Our target is a SnoaL-like domain-containing protein from Nocardia, with this sequence: MGTTPIEPRALTEREIGVVTRLLSAGAAGSADYLAQIPSARIIATWGAGSPSVDVVVSAASATASGVTDGIFASGGVTDRAGAPIGEVMLWVEHGRLSAIEYAWYTDARPTSLPDPAQIEV

Our starting nanobody, numbered straight along its chain, is: QVQLQESGGGLVQAGGSLRLSCAASGNIRRIAFMGWYRQAPGKEREFVASINPLGRTEYADSVKGRFTISRDNAKNTVYLQMNSLKPEDTAVYYCAVIVRGESLLVDSVKYWGQGTQVTVSS

The two are predicted to dock like this:
Amino acid sequence: MGTTPIEPRALTEREIGVVTRLLSAGAAGSADYLAQIPSARIIATWGAGSPSVDVVVSAASATASGVTDGIFASGGVTDRAGAPIGEVMLWVEHGRLSAIEYAWYTDARPTSLPDPAQIEV
Amino acid sequence: QVQLQESGGGLVQAGGSLRLSCAASGNIRRIAFMGWYRQAPGKEREFVASINPLGRTEYADSVKGRFTISRDNAKNTVYLQMNSLKPEDTAVYYCAVIVRGESLLVDSVKYWGQGTQVTVSS
């Protein structure tokens, strides 16, 4: 899937809530990633209208140490009836936040990230 | 391109066990999920189990409690341990890969293995 560059912007409240929810599991390095959120910028979407995004963090921000690149945290997404509708994932690279991904089970791609309350960590 | 190689299928009596393996090779950096699907004669291919790189799993209701998916990230290999096998588990089992940024529906599977036959006799 290609990316669609956008004018860099801060994370939305929904994006912050999802990242914070995923980091609440407390895996080693989570506090460092939480501290990166204020300087994080969204620089691309994973296709027009996609809720999945690329993230960059300022080079001046402290990096998380002792972690490997890839998916750092994930959570299952359920609807009000408890049915699984997707999974959200937080990607990291070189100790910095690098992407938020929402993978879906529904027929149509979602246009927004789920409510953090729908995420099971 | 990603290449998938399944192994471990065969004939087993009801109540028995089998372990399937699937090794992925090639351009594997974008693999988000690996999993297993199955297709019985005359039926559509159906989801069995999936696992992400952190070990988070999902299972079809029909196999919960009997099948366990696991992953060896160093070898890019997934395993499906199938216990308490029933005749209705008879199918060709396919290893599947979904790359990041895709739906988790069967139509979004990017790479399929060739399939391995599992036959459960009563």
């Amino acid at each position: 899937m290609g990316t669609t560059p956008i004018e860099p912007r801060a994370l939305t409240e929904r994006e912050i809530g999802v990242v914070t929810r995923l980091l609440s599991a407390g895996a080693a390095g989570s506090a460092d990633y939480l501290a990166q959120i204020p300087s994080a910028r969204i620089i691309a979407t994973w296709g027009a209208g996609s809720p999945s995004v690329d993230v960059v963090v300022s080079a001046a921000s402290a990096t998380a140490s002792g972690v490997t690149d890839g998916i750092f945290a994930s959570g299952g997404v359920t609807d009000r009836a408890g049915a699984p509708i997707g999974e959200v994932m937080l990607w990291v690279e070189h100790g910095r936040l690098s992407a938020i991904e929402y993978a879906w089970y529904t027929d149509a791609r979602p246009t927004s990230l789920p409510d953090p309350a729908q995420i099971e960590v | 391109q990603v290449q998938l190689q399944e192994s471990g299928g065969g004939l087993v009596q009801a109540g028995g066990s089998l372990r399937l393996s699937c090794a992925a090779s090639g351009n594997i950096r974008r693999i988000a999920f690996m999993g297993w699907y199955r297709q019985a004669p005359g039926k559509e291919r159906e989801f069995v189990a999936s696992i992400n790189p952190l070990g988070r799993t999902e299972y079809a209701d029909s196999v919960k409690g009997r099948f366990t998916i696991s992953r060896d990230n160093a070898k890019n290999t997934v395993y499906l341990q199938m216990n308490s096998l029933k005749p209705e588990d008879t199918a060709v089992y396919y290893c599947a890969v979904i790359v990041r940024g895709e739906s988790l529906l069967v139509d979004s599977v990017k790479y399929w293995g060739q399939g391995t036959q599992v036959t459960v006799s009563s």

The structures and binding effects you'll meet are computed estimates, which experiments would have to confirm.

Let's begin with Arg30Tyr, in the binder's CDR1. This swap is predicted to help binding greatly. The starting design has no reliable placement on the target, whereas this candidate settles with Tyr30 against target Trp91, presumably because one aromatic ring packs well on another. It becomes the parent, the design we build on and compare against.

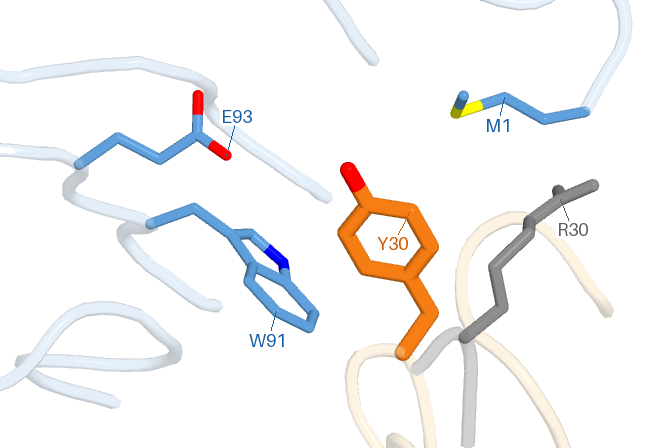
Arg30Tyr near target Met1, Trp91 and Glu93, with the old side chain gray, the new one orange and target residues blue. Only one of the repeated predictions is pictured each time, with dashes for its possible hydrogen bonds; some don't hold up in repeat predictions, and the text doesn't count them.

Assuming the binder acquires Leu104Val, in CDR3, we expect a less stable complex. Leu104 lies against target Ala103, Trp104 and Tyr105, and makes a backbone-to-backbone hydrogen bond with Trp104. Valine keeps only the Tyr105 contact, so it may be too short or branch too near the backbone. We keep the parent.

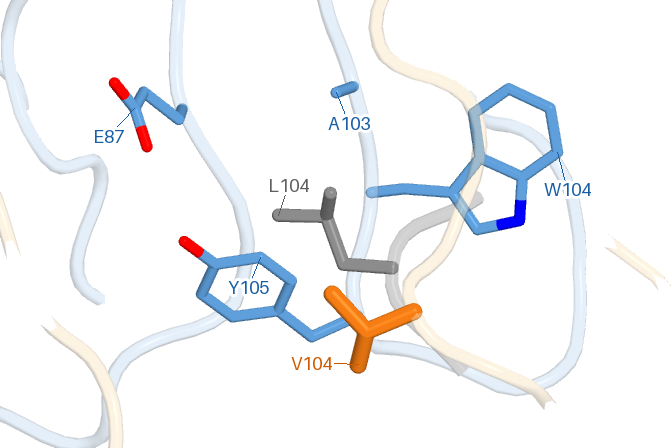
Leu104Val with target Glu87, Ala103, Trp104 and Tyr105.

Judged against the parent, a candidate with Phe33Gly and Leu105Pro has a far looser predicted hold. The parent's Phe33 covers target Glu87 and Met89, and its Leu105 rests on target Tyr105. Glycine removes a ring, proline constrains CDR3, and either could explain why no convincing pose remains.

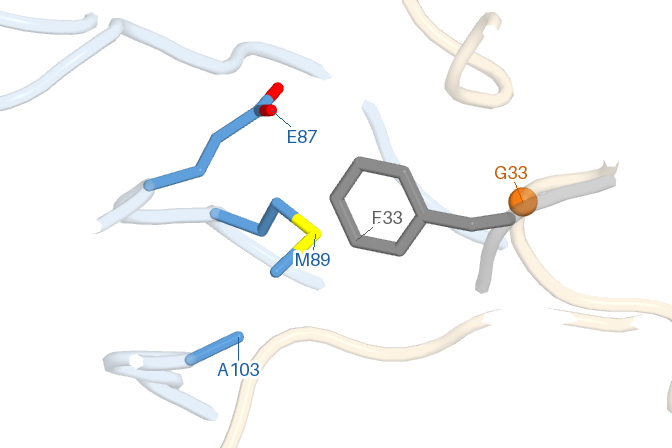
Phe33Gly, laid onto the earlier pose, with target Glu87, Met89 and Ala103.

The Ile98Asn change, in CDR3, hurts predicted binding badly. The binder loses its defined position, yet Ile98 has no lasting contact with the target, so contacts don't explain this. Perhaps its hydrophobic side chain supports the binder's own loops.

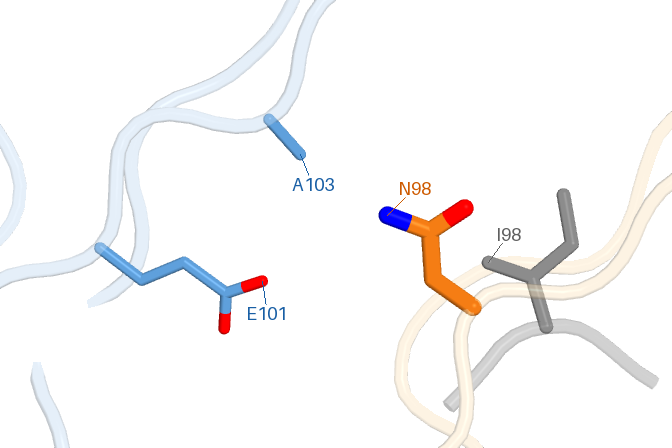
Ile98Asn with target Glu101 and Ala103.

Next come Tyr30Val and Pro53Met, which seem very harmful to modelled binding. We give up the ring on target Trp91 and, in CDR2, the rigid proline on target Ile71. The pose becomes uncertain, and we can't divide the blame.

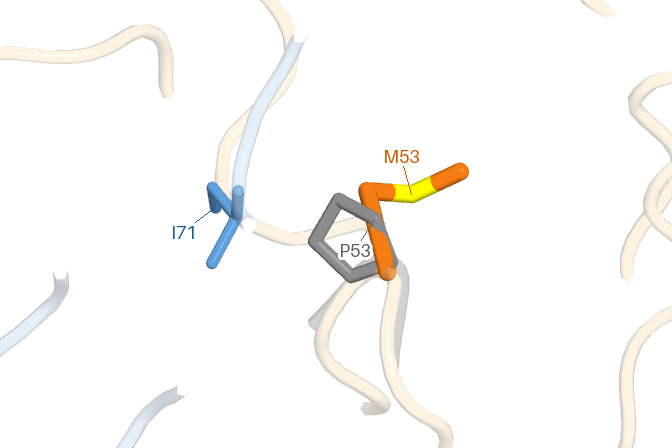
Pro53Met with target Ile71.

With Ala32Phe and Glu102Tyr, the complex is expected to be much less stable. The parent's Ala32 only grazes target Ile71, and its Glu102 skims target Glu101, Ala103 and Trp104. The candidate finds no dependable pose, possibly because one or both rings lack room.

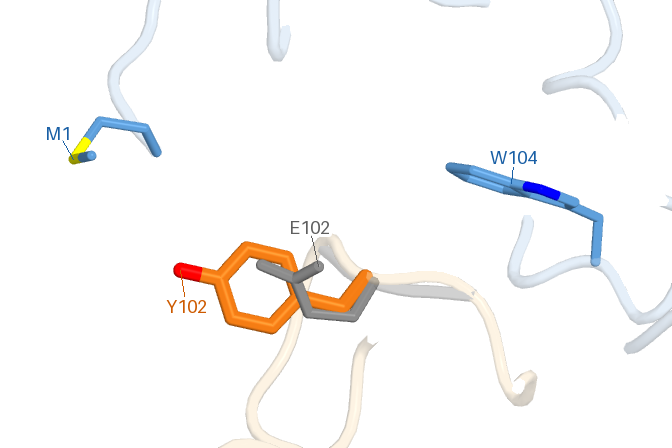
Glu102Tyr with target Met1 and Trp104.

Pair Asn52Leu with Leu54Trp in CDR2, and the predicted grip is far weaker. Asn52 hydrogen-bonds to target Ser74 and Glu87, which a leucine side chain cannot do. Leu54 lies along the target from Ile71 to Ser74, where tryptophan may be too bulky. With both replaced, the placement is again unreliable.

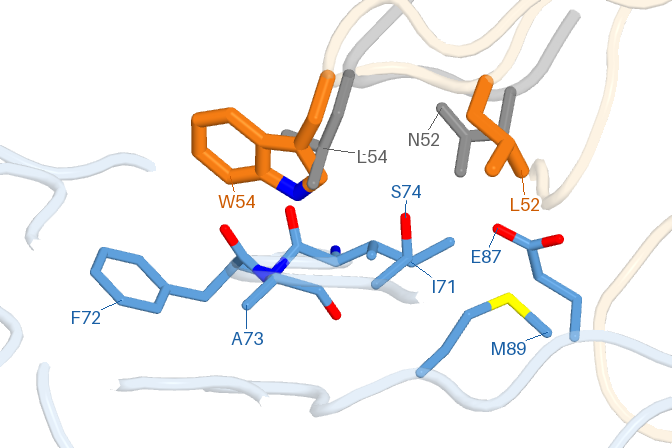
Leu54Trp and Asn52Leu with target Ile71, Phe72, Ala73, Ser74, Glu87 and Met89.

Combining Glu58Asn with Glu102Ser helps predicted binding a great deal. At binder position 58, a glancing touch on target Tyr105 becomes real packing, while Ser102 stays as marginal as the glutamate was. Binder Arg56 trades its salt bridge with target Glu87 for a hydrogen bond to Ser74. The binder's Phe33 and Leu105 reach target Ala103 and Asp107 respectively, though its Leu104 loses some packing.

Shedding negative charge plausibly suits this acidic surface, but neither swap earns the credit alone. We carry both into the new parent.

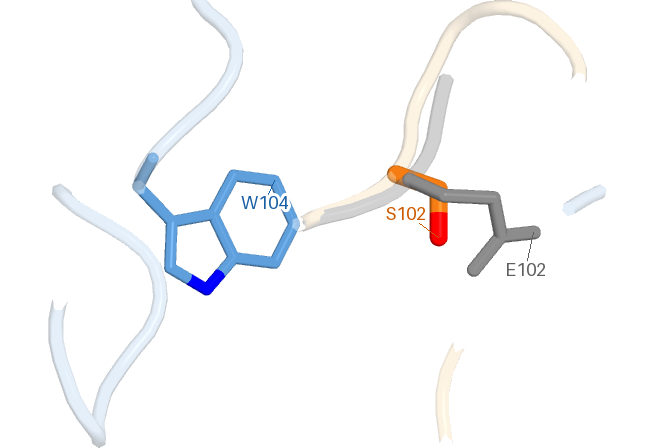
Glu102Ser with target Trp104.

Now Asn58Trp and Leu104Ile, a pair that looks strongly detrimental to computed binding. Trp58 reaches target Pro84 as well as Tyr105, and binder Arg100 gains a salt bridge to target Asp54. But Ile104, like valine earlier, lacks the backbone bond to target Trp104, and binder Leu105 leaves target Asp107. Those losses may outweigh the gains.

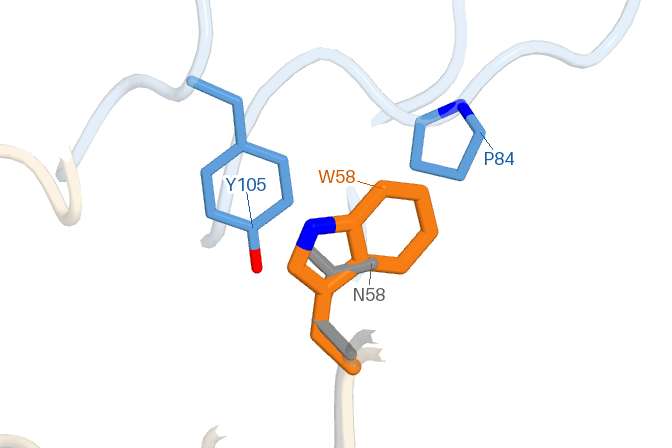
Asn58Trp with target Pro84 and Tyr105.

If the binder takes Asp107Gly, in CDR3, the complex should be less stable, by prediction. Neither residue holds a steady contact with the target, so the interface offers no explanation. Glycine might make the loop too flexible.

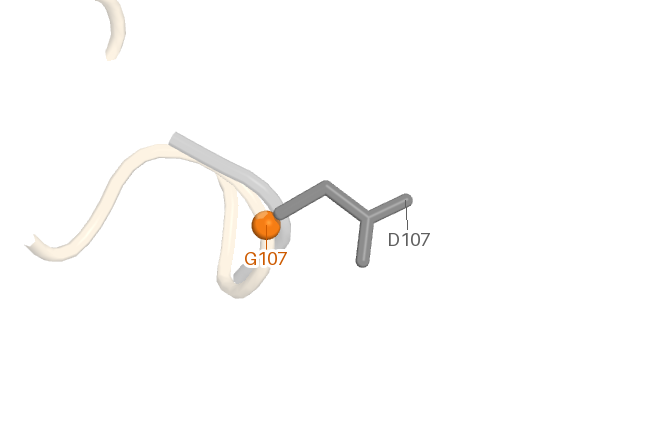
The binder's Asp107Gly, with no target residue close enough to draw.

Compared with the parent, Leu104Tyr has a much looser modelled hold. Tyrosine loses both the backbone bond to target Trp104 and the packing on Tyr105, and the whole binder shifts. Its Phe33 moves from target Glu87 and Met89 to Tyr105, and its Arg29 loses a salt bridge to target Glu93. Leucine's particular shape seems to matter here.

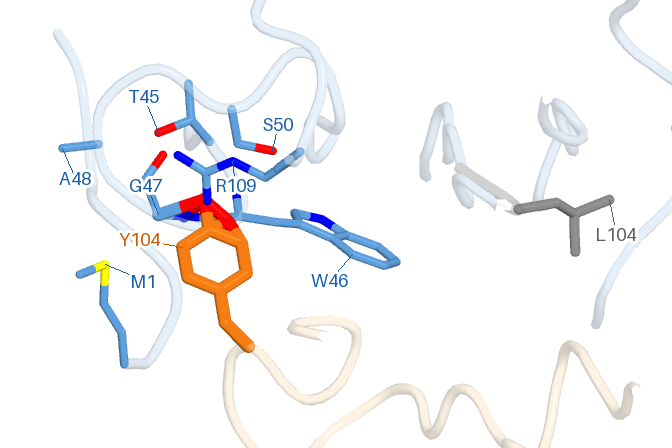
Leu104Tyr, with the old binder laid onto the new pose, and target Met1, Thr45, Trp46, Gly47, Ala48, Ser50 and Arg109.

The Arg100Lys change, in CDR3, is predicted to hurt binding severely. Lysine keeps the charge and still packs on target Trp46 and Trp91, but binder Tyr30 comes off Trp91 and binder Leu105 off target Asp107. Arginine's flat guanidinium group may fit those rings in a way that keeps the other contacts aligned.

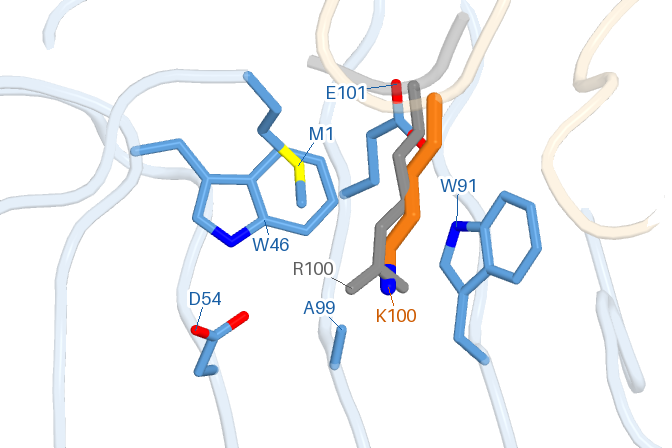
Arg100Lys with target Met1, Trp46, Asp54, Trp91, Ala99 and Glu101.

Gly101Tyr together with Leu104Val appears to damage predicted binding heavily. Binder Gly101 makes a backbone hydrogen bond to target Glu101; tyrosine instead meets target Met1 in a shifted pose, and Val104 has no stable contact. Valine was unfavorable in an earlier parent, so we can't pin this on tyrosine alone.

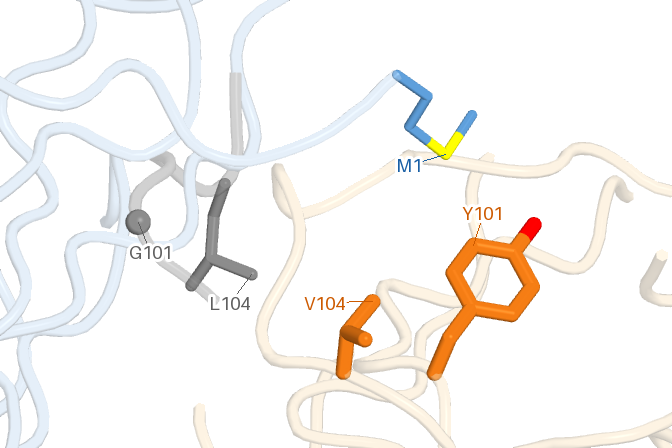
Gly101Tyr and Leu104Val, with the old binder laid onto the new pose, and target Met1.

Give the binder Tyr30Asn and Ala32Gly, and we expect a far less stable complex. Asn30 doesn't pack on target Trp91, and Gly32 loses alanine's light touch on target Ile71, Trp91 and Glu101. Binder Arg29 also parts from target Glu93, suggesting that CDR1 loosens as a whole.

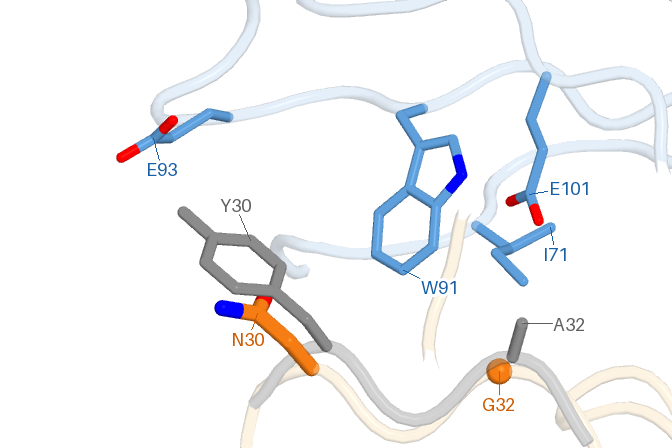
Ala32Gly and Tyr30Asn with target Ile71, Trp91, Glu93 and Glu101.

Set beside the parent, the Ala32Ser candidate has a firmer predicted hold. Where alanine merely brushes the surface, serine hydrogen-bonds to target Glu101. A hydroxyl probably suits this spot by serving the carboxylate while adding little bulk. This becomes our parent.

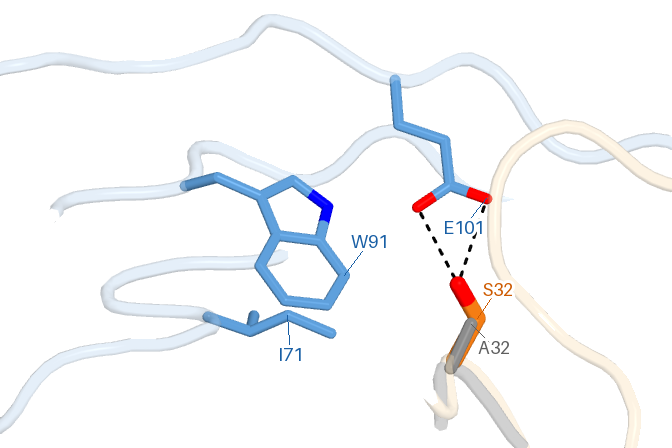
Ala32Ser with target Ile71, Trp91 and Glu101.

Making Arg56Leu and Gly101Arg together hurts computed binding sharply. In CDR2, Arg56 spans target Gly75, Gly76 and Glu87 and hydrogen-bonds to the backbone of Glu120; leucine retains only Gly75. Arg101 loses glycine's bond to target Glu101, and the pose shifts. Both candidates that replace Gly101 move like this, hinting at little room there, though each carries another swap.

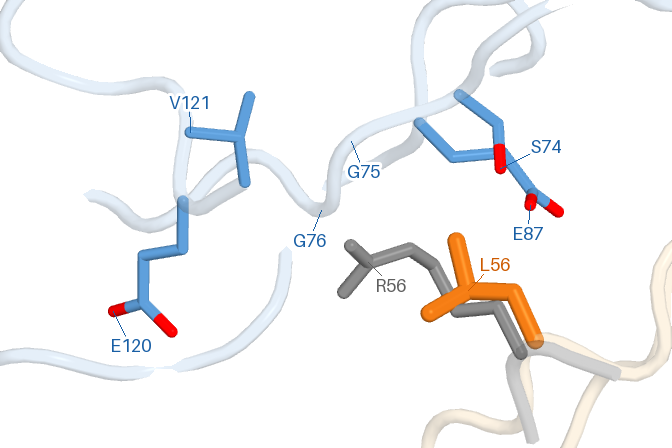
Arg56Leu with target Ser74, Gly75, Gly76, Glu87, Glu120 and Val121.

Arg29Val with Ser103Val seems, in the prediction, to set binding far back. Val29 cannot form arginine's salt bridge to target Glu93, and Val103 loses serine's contact with target Trp104. Binder Arg56 and Leu105 lose packing too, so the disturbance appears to spread, though we can't say from which swap.

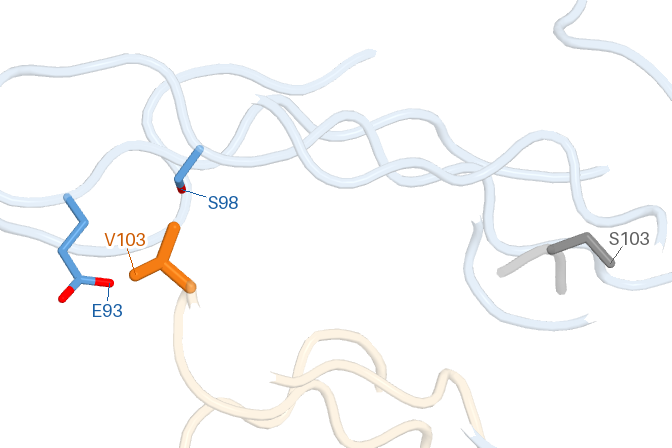
Ser103Val, with the old binder laid onto the new pose, and target Glu93 and Ser98.

Our best design therefore carries Arg30Tyr, Ala32Ser, Glu58Asn and Glu102Ser. It has a confidently modelled interface and is predicted to bind far better than the start.

Here is its sequence: QVQLQESGGGLVQAGGSLRLSCAASGNIRYISFMGWYRQAPGKEREFVASINPLGRTNYADSVKGRFTISRDNAKNTVYLQMNSLKPEDTAVYYCAVIVRGSSLLVDSVKYWGQGTQVTVSS

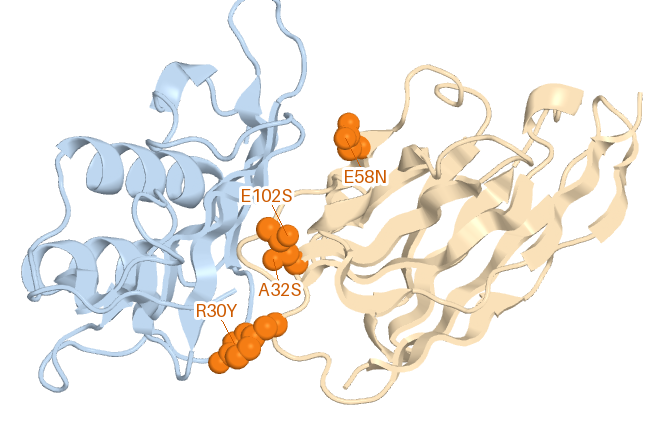
The final complex, with the target pale blue, the binder pale orange and side chains that differ from the start as orange spheres.

So what does this target want? The predictions favor an aromatic tyrosine at binder position 30 and arginine at 100, both against target Trp91, with a small hydrogen-bond donor at 32 for target Glu101. They favor leucine at 104, where the binder's backbone pairs with target Trp104.

Other preferences rest on paired swaps and are less certain. In CDR1, the predictions favor keeping Arg29 for target Glu93 and Phe33 over target Glu87, Met89 and Ala103. In CDR2, they favor polar Asn52 for target Ser74 and Glu87, nonpolar Pro53 and Leu54 on target Ile71, the long reach of Arg56, and neutral Asn58 on target Tyr105. In CDR3, they favor small residues from 101 to 103, and Leu105 against target Asp107.

They argue against keeping both glutamates at binder positions 58 and 102, against putting bulky groups in small residues' places, and against assuming that similar side chains, such as lysine and arginine, are interchangeable. They also favor leaving the binder's Ile98 and Asp107 alone, even though neither steadily touches the target.